# A two-helix minibinder against a bacterial 5'-deoxynucleotidase

The surface this binder covered on its target, a bacterial 5'-deoxynucleotidase, was largely helical, with exposed aromatic and aliphatic side chains bordered by polar and charged groups. The 67-residue minibinder lay across it with two helices and the loop joining them.

Target sequence: MDMNNIAKYLYEIGQLKRVKRSGWWMAGITDPESVAEHTFRTAILGYVLASLDGADPAKTAMMCLFHDTGEARINDLHRVSKRYINVGRDEERAITEQVDRLPQEIAANILSFFDDYEGRRSPEGILARDADLLECIVQAREYQVQGYPDTQDWITNCYAGLQTDVAKNLAEACLHTEPKEWWQGLKIK

Starting binder: LEELLRQMEEVEQQYKALLMKINAEHPGATPENPAKDLAEADKAYMKALVDRHHELMARYFEALANQ

Predicted complex (target, then binder):
């Protein structure tokens, strides 16, 4: 009912366009993609993977879309740092506080997508997790052809985490397709 | 509020520099396969940066809520 609270939520979500995927700094990439950019393609992949696997594509895409929105509050620094130190941040708390002012049904649905994703409780949750890893593989491949060879470690590690056959099959296709093939052969002269 | 955003950006640049240093000193380290021998001084600095950033973010959102 309160449109002002929804507007505040939308402006907060917009901050994801400036939150950098900090893990890419470990590959020497100085101006990496934002969380918003990562999340967008992850949601597309979730839709595609679920469609191919016979699961619910809309549900899977929504899980992908909302799984990182809490990073507007806590940034992306915790993901690398938690491997070395105790960061003391709770991503579940961040997204809960973030949606608290939304209409109750909307907030509950967003939290349900987040909970399913985090727990991998459904086929859609498993596929959404695979979409997240697969987006990382695709991004790492794009960086690799731009001259960042350390991103091979990202490809290797993310591939090892894939659970579904559909995601593994698509990952193989992505790794055997050059990133520029979609427009190669166009007459540029 | 502008000052808080500026301070947060400053911490983010320091954190970026730290991760790029780790990349140079520990080739092969990734978020999924962290450097095994990261110096205690680097871990302490990382914690200080993350804690500071968290404090600034919390103050920023508290200030927005009180508008």
């Amino acid at each position: 009912m309160d449109m002002n609270n929804i507007a505040k939520y939308l402006y907060e979500i917009g901050q994801l366009k400036r939150v950098k995927r900090s893990g890419w700094w470990m590959a020497g990439i100085t101006d990496p993609e934002s969380v918003a950019e990562h999340t967008f393609r992850t949601a597309i992949l979730g839709y595609v993977l679920a469609s191919l696997d016979g699961a619910d594509p809309a549900k899977t895409a929504m899980m992908c879309l909302f799984h990182d929105t809490g990073e507007a509050r806590i940034n992306d620094l915790h993901r690398v740092s938690k491997r070395y130190i105790n960061v003391g941040r709770d991503e579940e708390r961040a997204i809960t506080e973030q949606v608290d002012r939304l209409p109750q049904e909307i907030a509950a649905n967003i939290l349900s997508f987040f909970d399913d994703y985090e727990g991998r409780r459904s086929p859609e949750g498993i596929l959404a997790r695979d979409a997240d890893l697969l987006e990382c593989i695709v991004q790492a491949r794009e960086y690799q052809v731009q001259g960042y060879p350390d991103t091979q470690d990202w490809i290797t590690n993310c591939y090892a985490g894939l659970q579904t056959d559909v995601a593994k099959n698509l990952a193989e296709a992505c790794l055997h397709t050059e990133p520029k093939e979609w427009w190669q052969g166009l007459k540029i002269k | 509020l502008e000052e808080l955003l500026r301070q947060m950006e400053e911490v983010e640049q320091q954190y970026k520099a730290l991760l790029m240093k780790i990349n140079a000193e520990h080739p092969g380290a990734t978020p999924e396969n962290p450097a095994k021998d990261l110096a205690e001084a680097d871990k302490a600095y990382m914690k200080a940066l993350v804690d500071r950033h968290h404090e600034l973010m919390a103050r920023y959102f508290e200030a927005l809520a009180n508008q």

All structures and binding outcomes here were computational predictions from a model, and none was measured. Each step was compared with the parent sequence, meaning the best design up to that point.

## The helices around target W25 and L77

The first step was L19R, at a leucine in the binder's first helix that rested against target W25, M26 and V80. By the model, the variant was far less likely to bind, and it could not be placed reliably on the target. Burying a charge among three hydrophobic side chains was probably too costly.

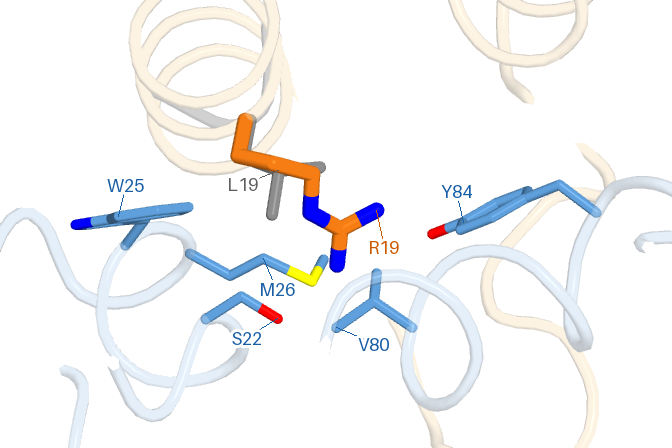
L19R, overlaid on the parent's pose near target W25, M26 and V80, with the old side chain gray, the new one orange and target residues blue. Each close-up shows one of several predicted models, with close polar atoms joined by dashes; some don't hold up in repeat predictions, and the text doesn't count them.

One turn earlier, Y15F removed the hydroxyl from a tyrosine that touched target W25 and L77 and hydrogen-bonded to S81 and the L77 backbone. The predicted chance of binding hardly moved, so the parent sequence stayed. Phenylalanine lost the hydrogen bonds but kept both nonpolar contacts, suggesting that the ring mattered more than the hydroxyl.

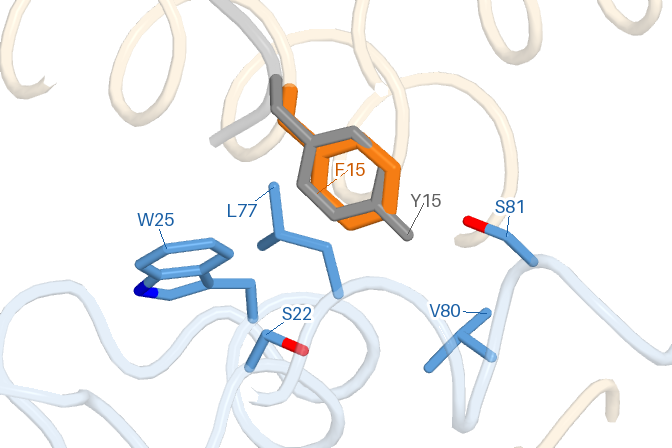
Y15F beside target W25, L77 and S81.

On the second helix, V50Y replaced a valine that only grazed target S81, I85 and V87. The model rated this design more likely to bind, and it became the parent sequence. Tyrosine reached all three residues, added target L77 and H78, and hydrogen-bonded to D90. The larger side chain apparently filled space that valine had left empty.

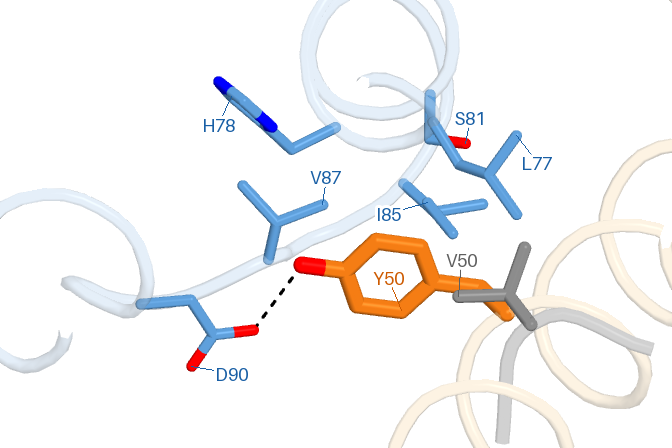
V50Y among target L77, H78, S81, I85, V87 and D90.

The next step paired M46Q with M57E. Binder M46 lay against target S81, Y84 and I85, and M57 against R73, I74 and N75. Binding became much less likely in the model, which found no dependable pose. Both substitutions put polar groups where methionine had supplied a flexible nonpolar surface, so either could have been responsible.

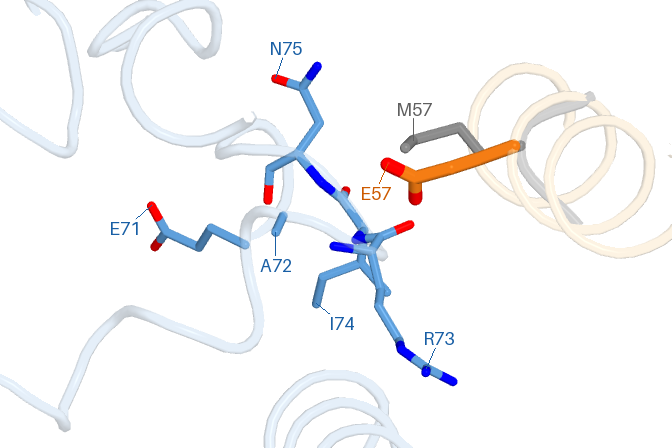
M57E, overlaid on the parent's pose near target R73, I74 and N75.

## The loop and its neighbors

M20L and P34F came together. Binder M20 made only marginal contact with target W25, while P34, in the loop, sat against R83 and Y84. The pair was predicted to be less likely to bind and was dropped. Leucine touched target W25, G28 and T30, and phenylalanine touched M26 and Y84, but the binder's P31 and E32 lost contacts. Removing proline may have loosened the loop, although the leucine could not be cleared of blame.

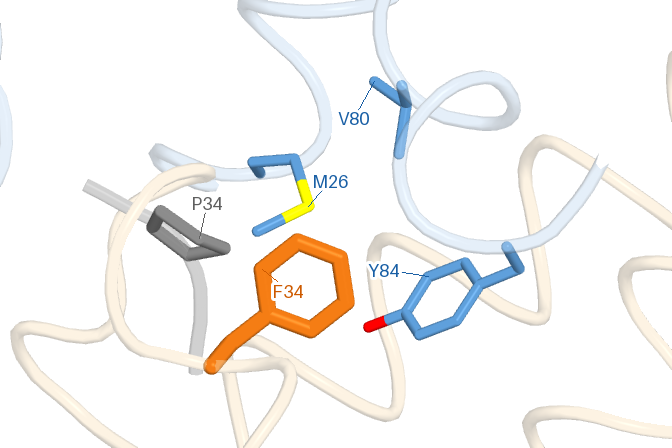
P34F near target M26, V80 and Y84, with the old binder overlaid on the new pose.

T30V exchanged a hydroxyl for a methyl group in the binder's loop, where threonine touched target D153 and W154 and hydrogen-bonded to N157. The model saw about the same likelihood of binding, and the parent sequence was retained. Valine, similar in shape, kept the D153 and W154 contacts, so the hydrogen bond seemed dispensable.

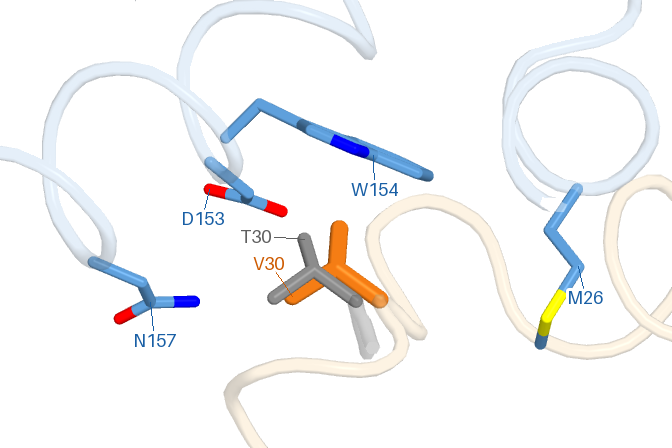
T30V beside target D153, W154 and N157.

## Both helices along the target's R73 to S81 stretch

E12R and F61H altered a binder glutamate that hydrogen-bonded to target N75 and a phenylalanine that leaned on R73. The result was far less likely to bind, by the model, with no trustworthy placement. Reversing a charge near the target's K20 might have caused repulsion, and histidine offered less hydrophobic surface than phenylalanine, but these effects were not separated.

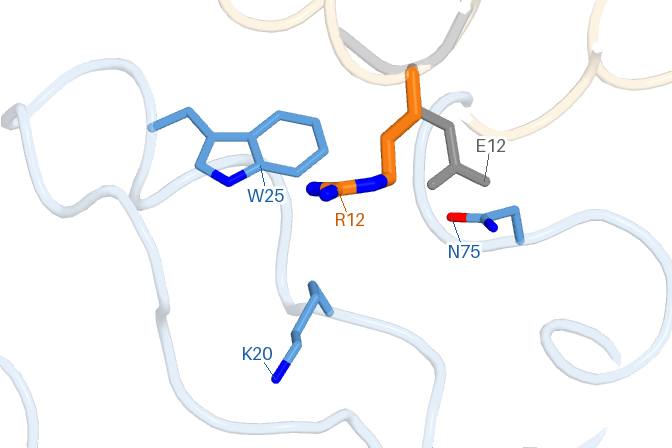
E12R, overlaid on the parent's pose near target K20, W25 and N75.

The following step combined Y15F, T30V and H54Q. In the parent sequence, Y15 touched target W25 and L77 and hydrogen-bonded to L77 and S81, T30 met D153, W154 and N157, and H54 contacted I74 and D90. Together the substitutions made binding more likely in the model, and all three were carried forward.

F15 now lay against target L77 and V80, V30 kept threonine's three neighbors, and Q54 only brushed I74. Since the first two substitutions had each been neutral alone, H54Q was a plausible contributor. It was not isolated here, however, and the contacts offered no clear explanation.

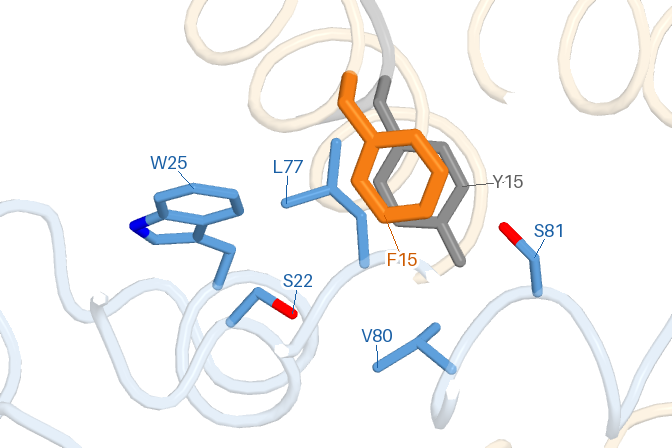
Y15F, made with T30V and H54Q, near target W25, L77, V80 and S81.

F15M and L38K then replaced the binder's ring against target L77 and V80 and its loop leucine against Y84. The modelled likelihood of binding fell sharply, and no convincing complex emerged. Methionine lacked the flat face shared by tyrosine and phenylalanine, while lysine brought a charge to a nonpolar contact. Either could have undermined the fit.

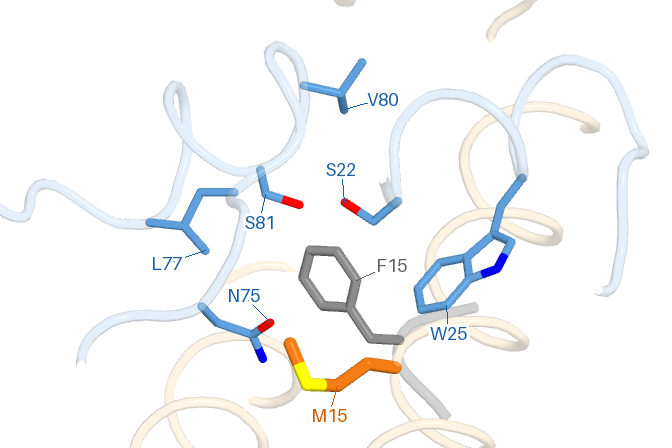
F15M near target W25, L77 and V80.

## The edge near target M26 and D153

N23K and A29I changed the end of the first helix and the nearby loop. Binder N23 touched target M26 and hydrogen-bonded to its backbone, whereas A29 scarcely reached M26 or Y84. This variant was more likely to bind, according to the model, and took over as the parent sequence.

Lysine kept the M26 contact, reached target D150 and formed a salt bridge with D153. Isoleucine settled against M26. A positive charge beside two aspartates and extra hydrophobic bulk beside methionine both made chemical sense, though neither was tested alone.

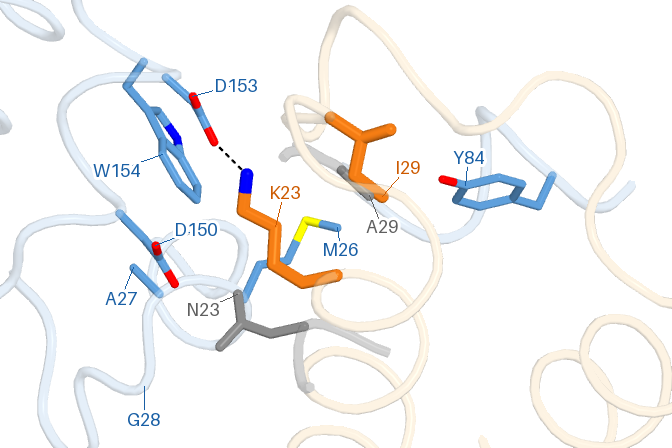
N23K and A29I near target M26, D150 and D153.

## Around the target's H78 to V87 stretch

One step brought F15Y, E32H and Y50T. Binder F15 touched target W25, L77 and V80, E32 was at the fringe of R79 and R83, and Y50 spanned N75, L77, H78, S81, I85 and V87. The model judged the combination less likely to bind, and it was set aside.

Y15 recovered its hydrogen bonds, and H32 met target R83 and C158. Threonine hydrogen-bonded to S81 but otherwise reached only H78. Shrinking position 50 was a reasonable suspect, given valine's earlier showing, although the other substitutions could have contributed.

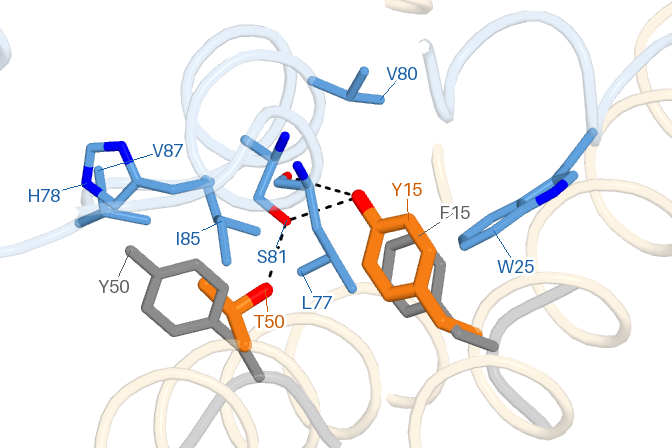
Y50T and F15Y near target W25, L77, H78, S81 and I85.

Y50H, on its own, put a smaller ring into that same broad site between target N75 and V87. It left the design about as likely to bind, by the model, and tyrosine stayed. Histidine retained only the I85 and V87 contacts. Tyrosine's full reach thus appeared unnecessary: a ring extending to those two residues may have been enough, something neither valine nor threonine had provided.

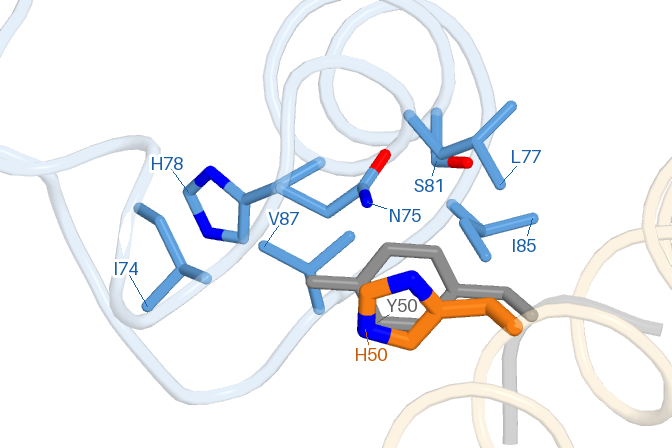
Y50H near target L77, H78, I85 and V87.

## Helix surfaces and the loop at target W154

Q13E and Y45L changed one residue on each binder helix, neither in steady contact with the target. Predicted binding became more likely, and both entered the parent sequence. The new side chains made no lasting target contact either. Elsewhere, binder Q54 gained a hydrogen bond to the target's I74 backbone, and E12 was no longer close to the like-charged D76, but some nonpolar contacts disappeared. An indirect effect on the helices was possible, but the contacts did not establish a cause.

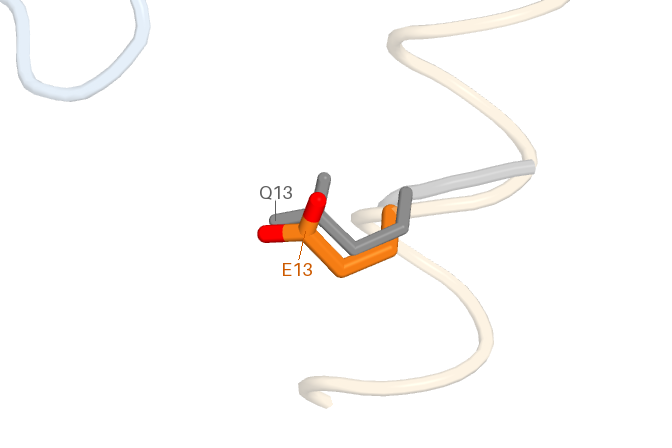
Q13E, with no target residue close enough to be drawn.

Back in the loop, V30S replaced the valine lying against target D153, W154 and N157. The model found binding neither more nor less likely to any real degree, so valine remained. Serine touched W154 and hydrogen-bonded to N157. With threonine, valine and serine performing similarly, this position seemed to accept small side chains whether polar or not.

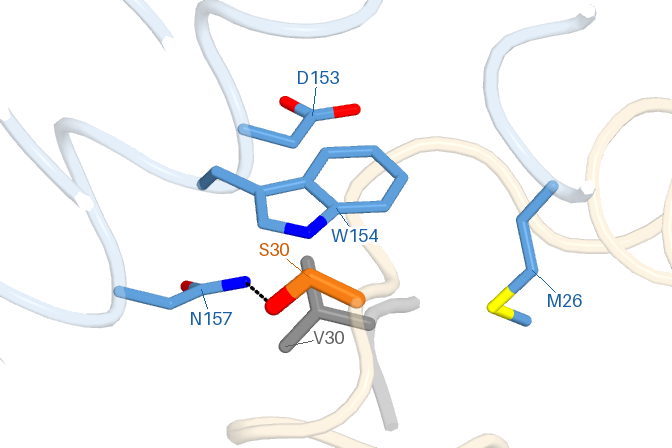
V30S beside target D153, W154 and N157.

## The second helix near target I74

I29A, A35F and M57W were introduced together. Binder I29 touched target M26, A35 rested on Y84 and hydrogen-bonded to it through the backbone, and M57 met I74 and N75. By the model, this design was much less likely to bind.

Tryptophan touched target V19 and N75 and hydrogen-bonded to the A72 and R73 backbones, but A29 and F35 were left with only faint contacts. A weakened loop may have outweighed anything tryptophan added, or the bulky tryptophan may itself have fitted poorly.

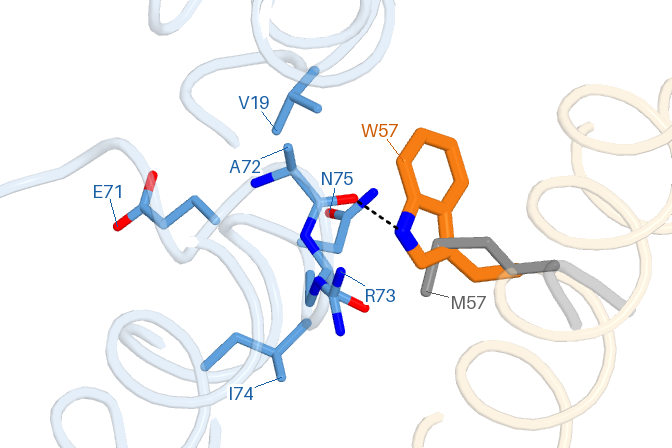
M57W near target V19, A72, R73 and N75.

Q54H restored the starting residue at a position where the binder's glutamine now hydrogen-bonded to the target's I74 backbone. The reversion was less likely to bind in the model and was not kept. Histidine lost that bond and only skimmed target R89. This single substitution supported glutamine's value, perhaps because its flexible amide could reach the backbone more easily than a rigid ring.

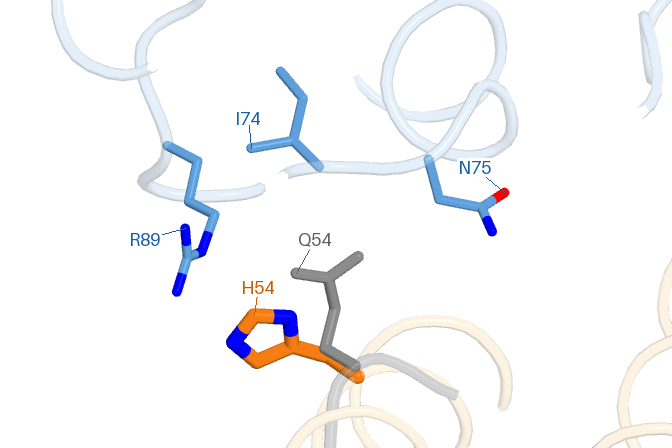
Q54H near target I74, N75 and R89.

## The first helix and loop between target W25 and Y84

K16F and N33M replaced a binder lysine lying along target W25 and T30 and a loop asparagine touching N157. The model put the variant's chance of binding far below the parent's. Phenylalanine kept lysine's contacts and added target G28, while methionine was barely within reach of R83 and N157. Binder I29 also lost M26. These modest shifts did not explain so large a drop, or show which substitution caused it.

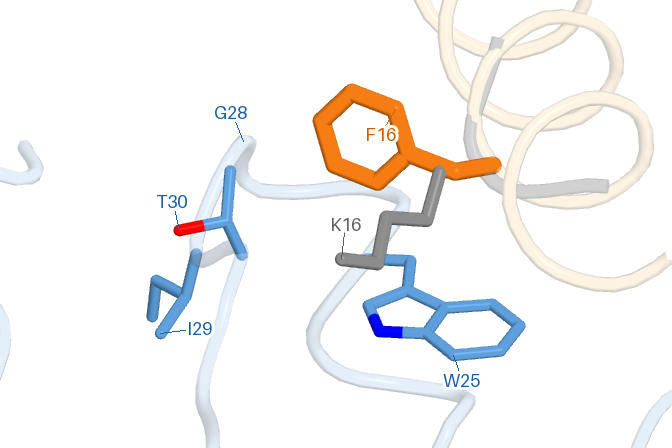
K16F near target W25, G28 and T30.

G28R and A35F both enlarged small loop residues. The binder's G28 hardly contacted target D153, and A35 had its nonpolar contact and backbone hydrogen bond with Y84. This pair was far less likely to bind, by the model, and was rejected.

Arginine formed no salt bridge, only glancing contacts with target D153 and N157. F35 touched Y84 without the hydrogen bond, and binder P34 lost both R83 and Y84. Both variants containing A35F had now fared badly, hinting that bulk there displaced the loop, although losing glycine's flexibility could also have mattered.

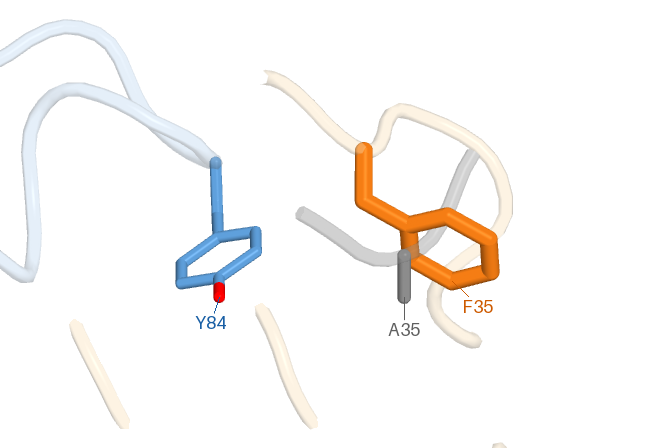
A35F beside target Y84, with the old binder overlaid on the new pose.

## The whole interface

The best design carried Q13E, Y15F, N23K, A29I, T30V, Y45L, V50Y and H54Q. The model placed it confidently and rated it far more likely to bind than the starting binder.

Final binder: LEELLRQMEEVEEQFKALLMKIKAEHPGIVPENPAKDLAEADKALMKALYDRHQELMARYFEALANQ

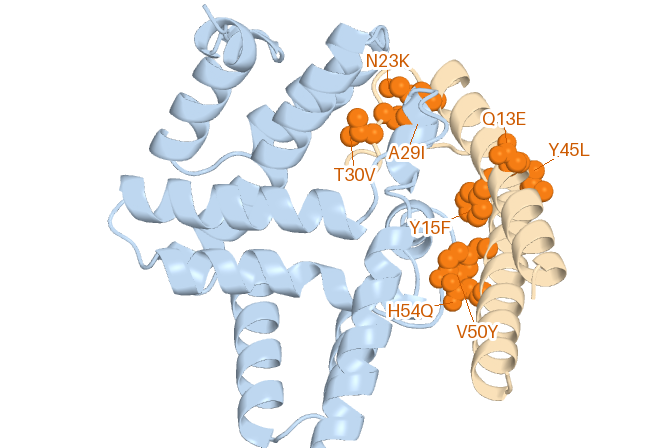
The final complex, with the target pale blue, the binder pale orange and side chains that differ from the start as orange spheres.

The predictions favored a nonpolar center on the binder: leucine at 19 against target W25, M26 and V80, an aromatic ring at 15 against L77, and tyrosine or histidine at 50 reaching I85 and V87. At the edge, they preferred glutamine to histidine at 54, beside the target's I74 backbone. Lysine at 23, facing target D150 and D153, was favored together with isoleucine at 29 against M26, as was the pairing of E13 and L45 away from the interface.

Binder position 30 tolerated several small residues beside target W154. The best-rated design also kept P34, A35, L38 and M46 around target Y84, and M57 against I74, although the evidence for these came only from combined substitutions. The clearest thing to avoid was a charge at position 19. More tentatively, the predictions argued against bulk at 34 or 35, a small side chain at 50, polar replacements for the contacting methionines, and the pairings of E12R with F61H and K16F with N33M.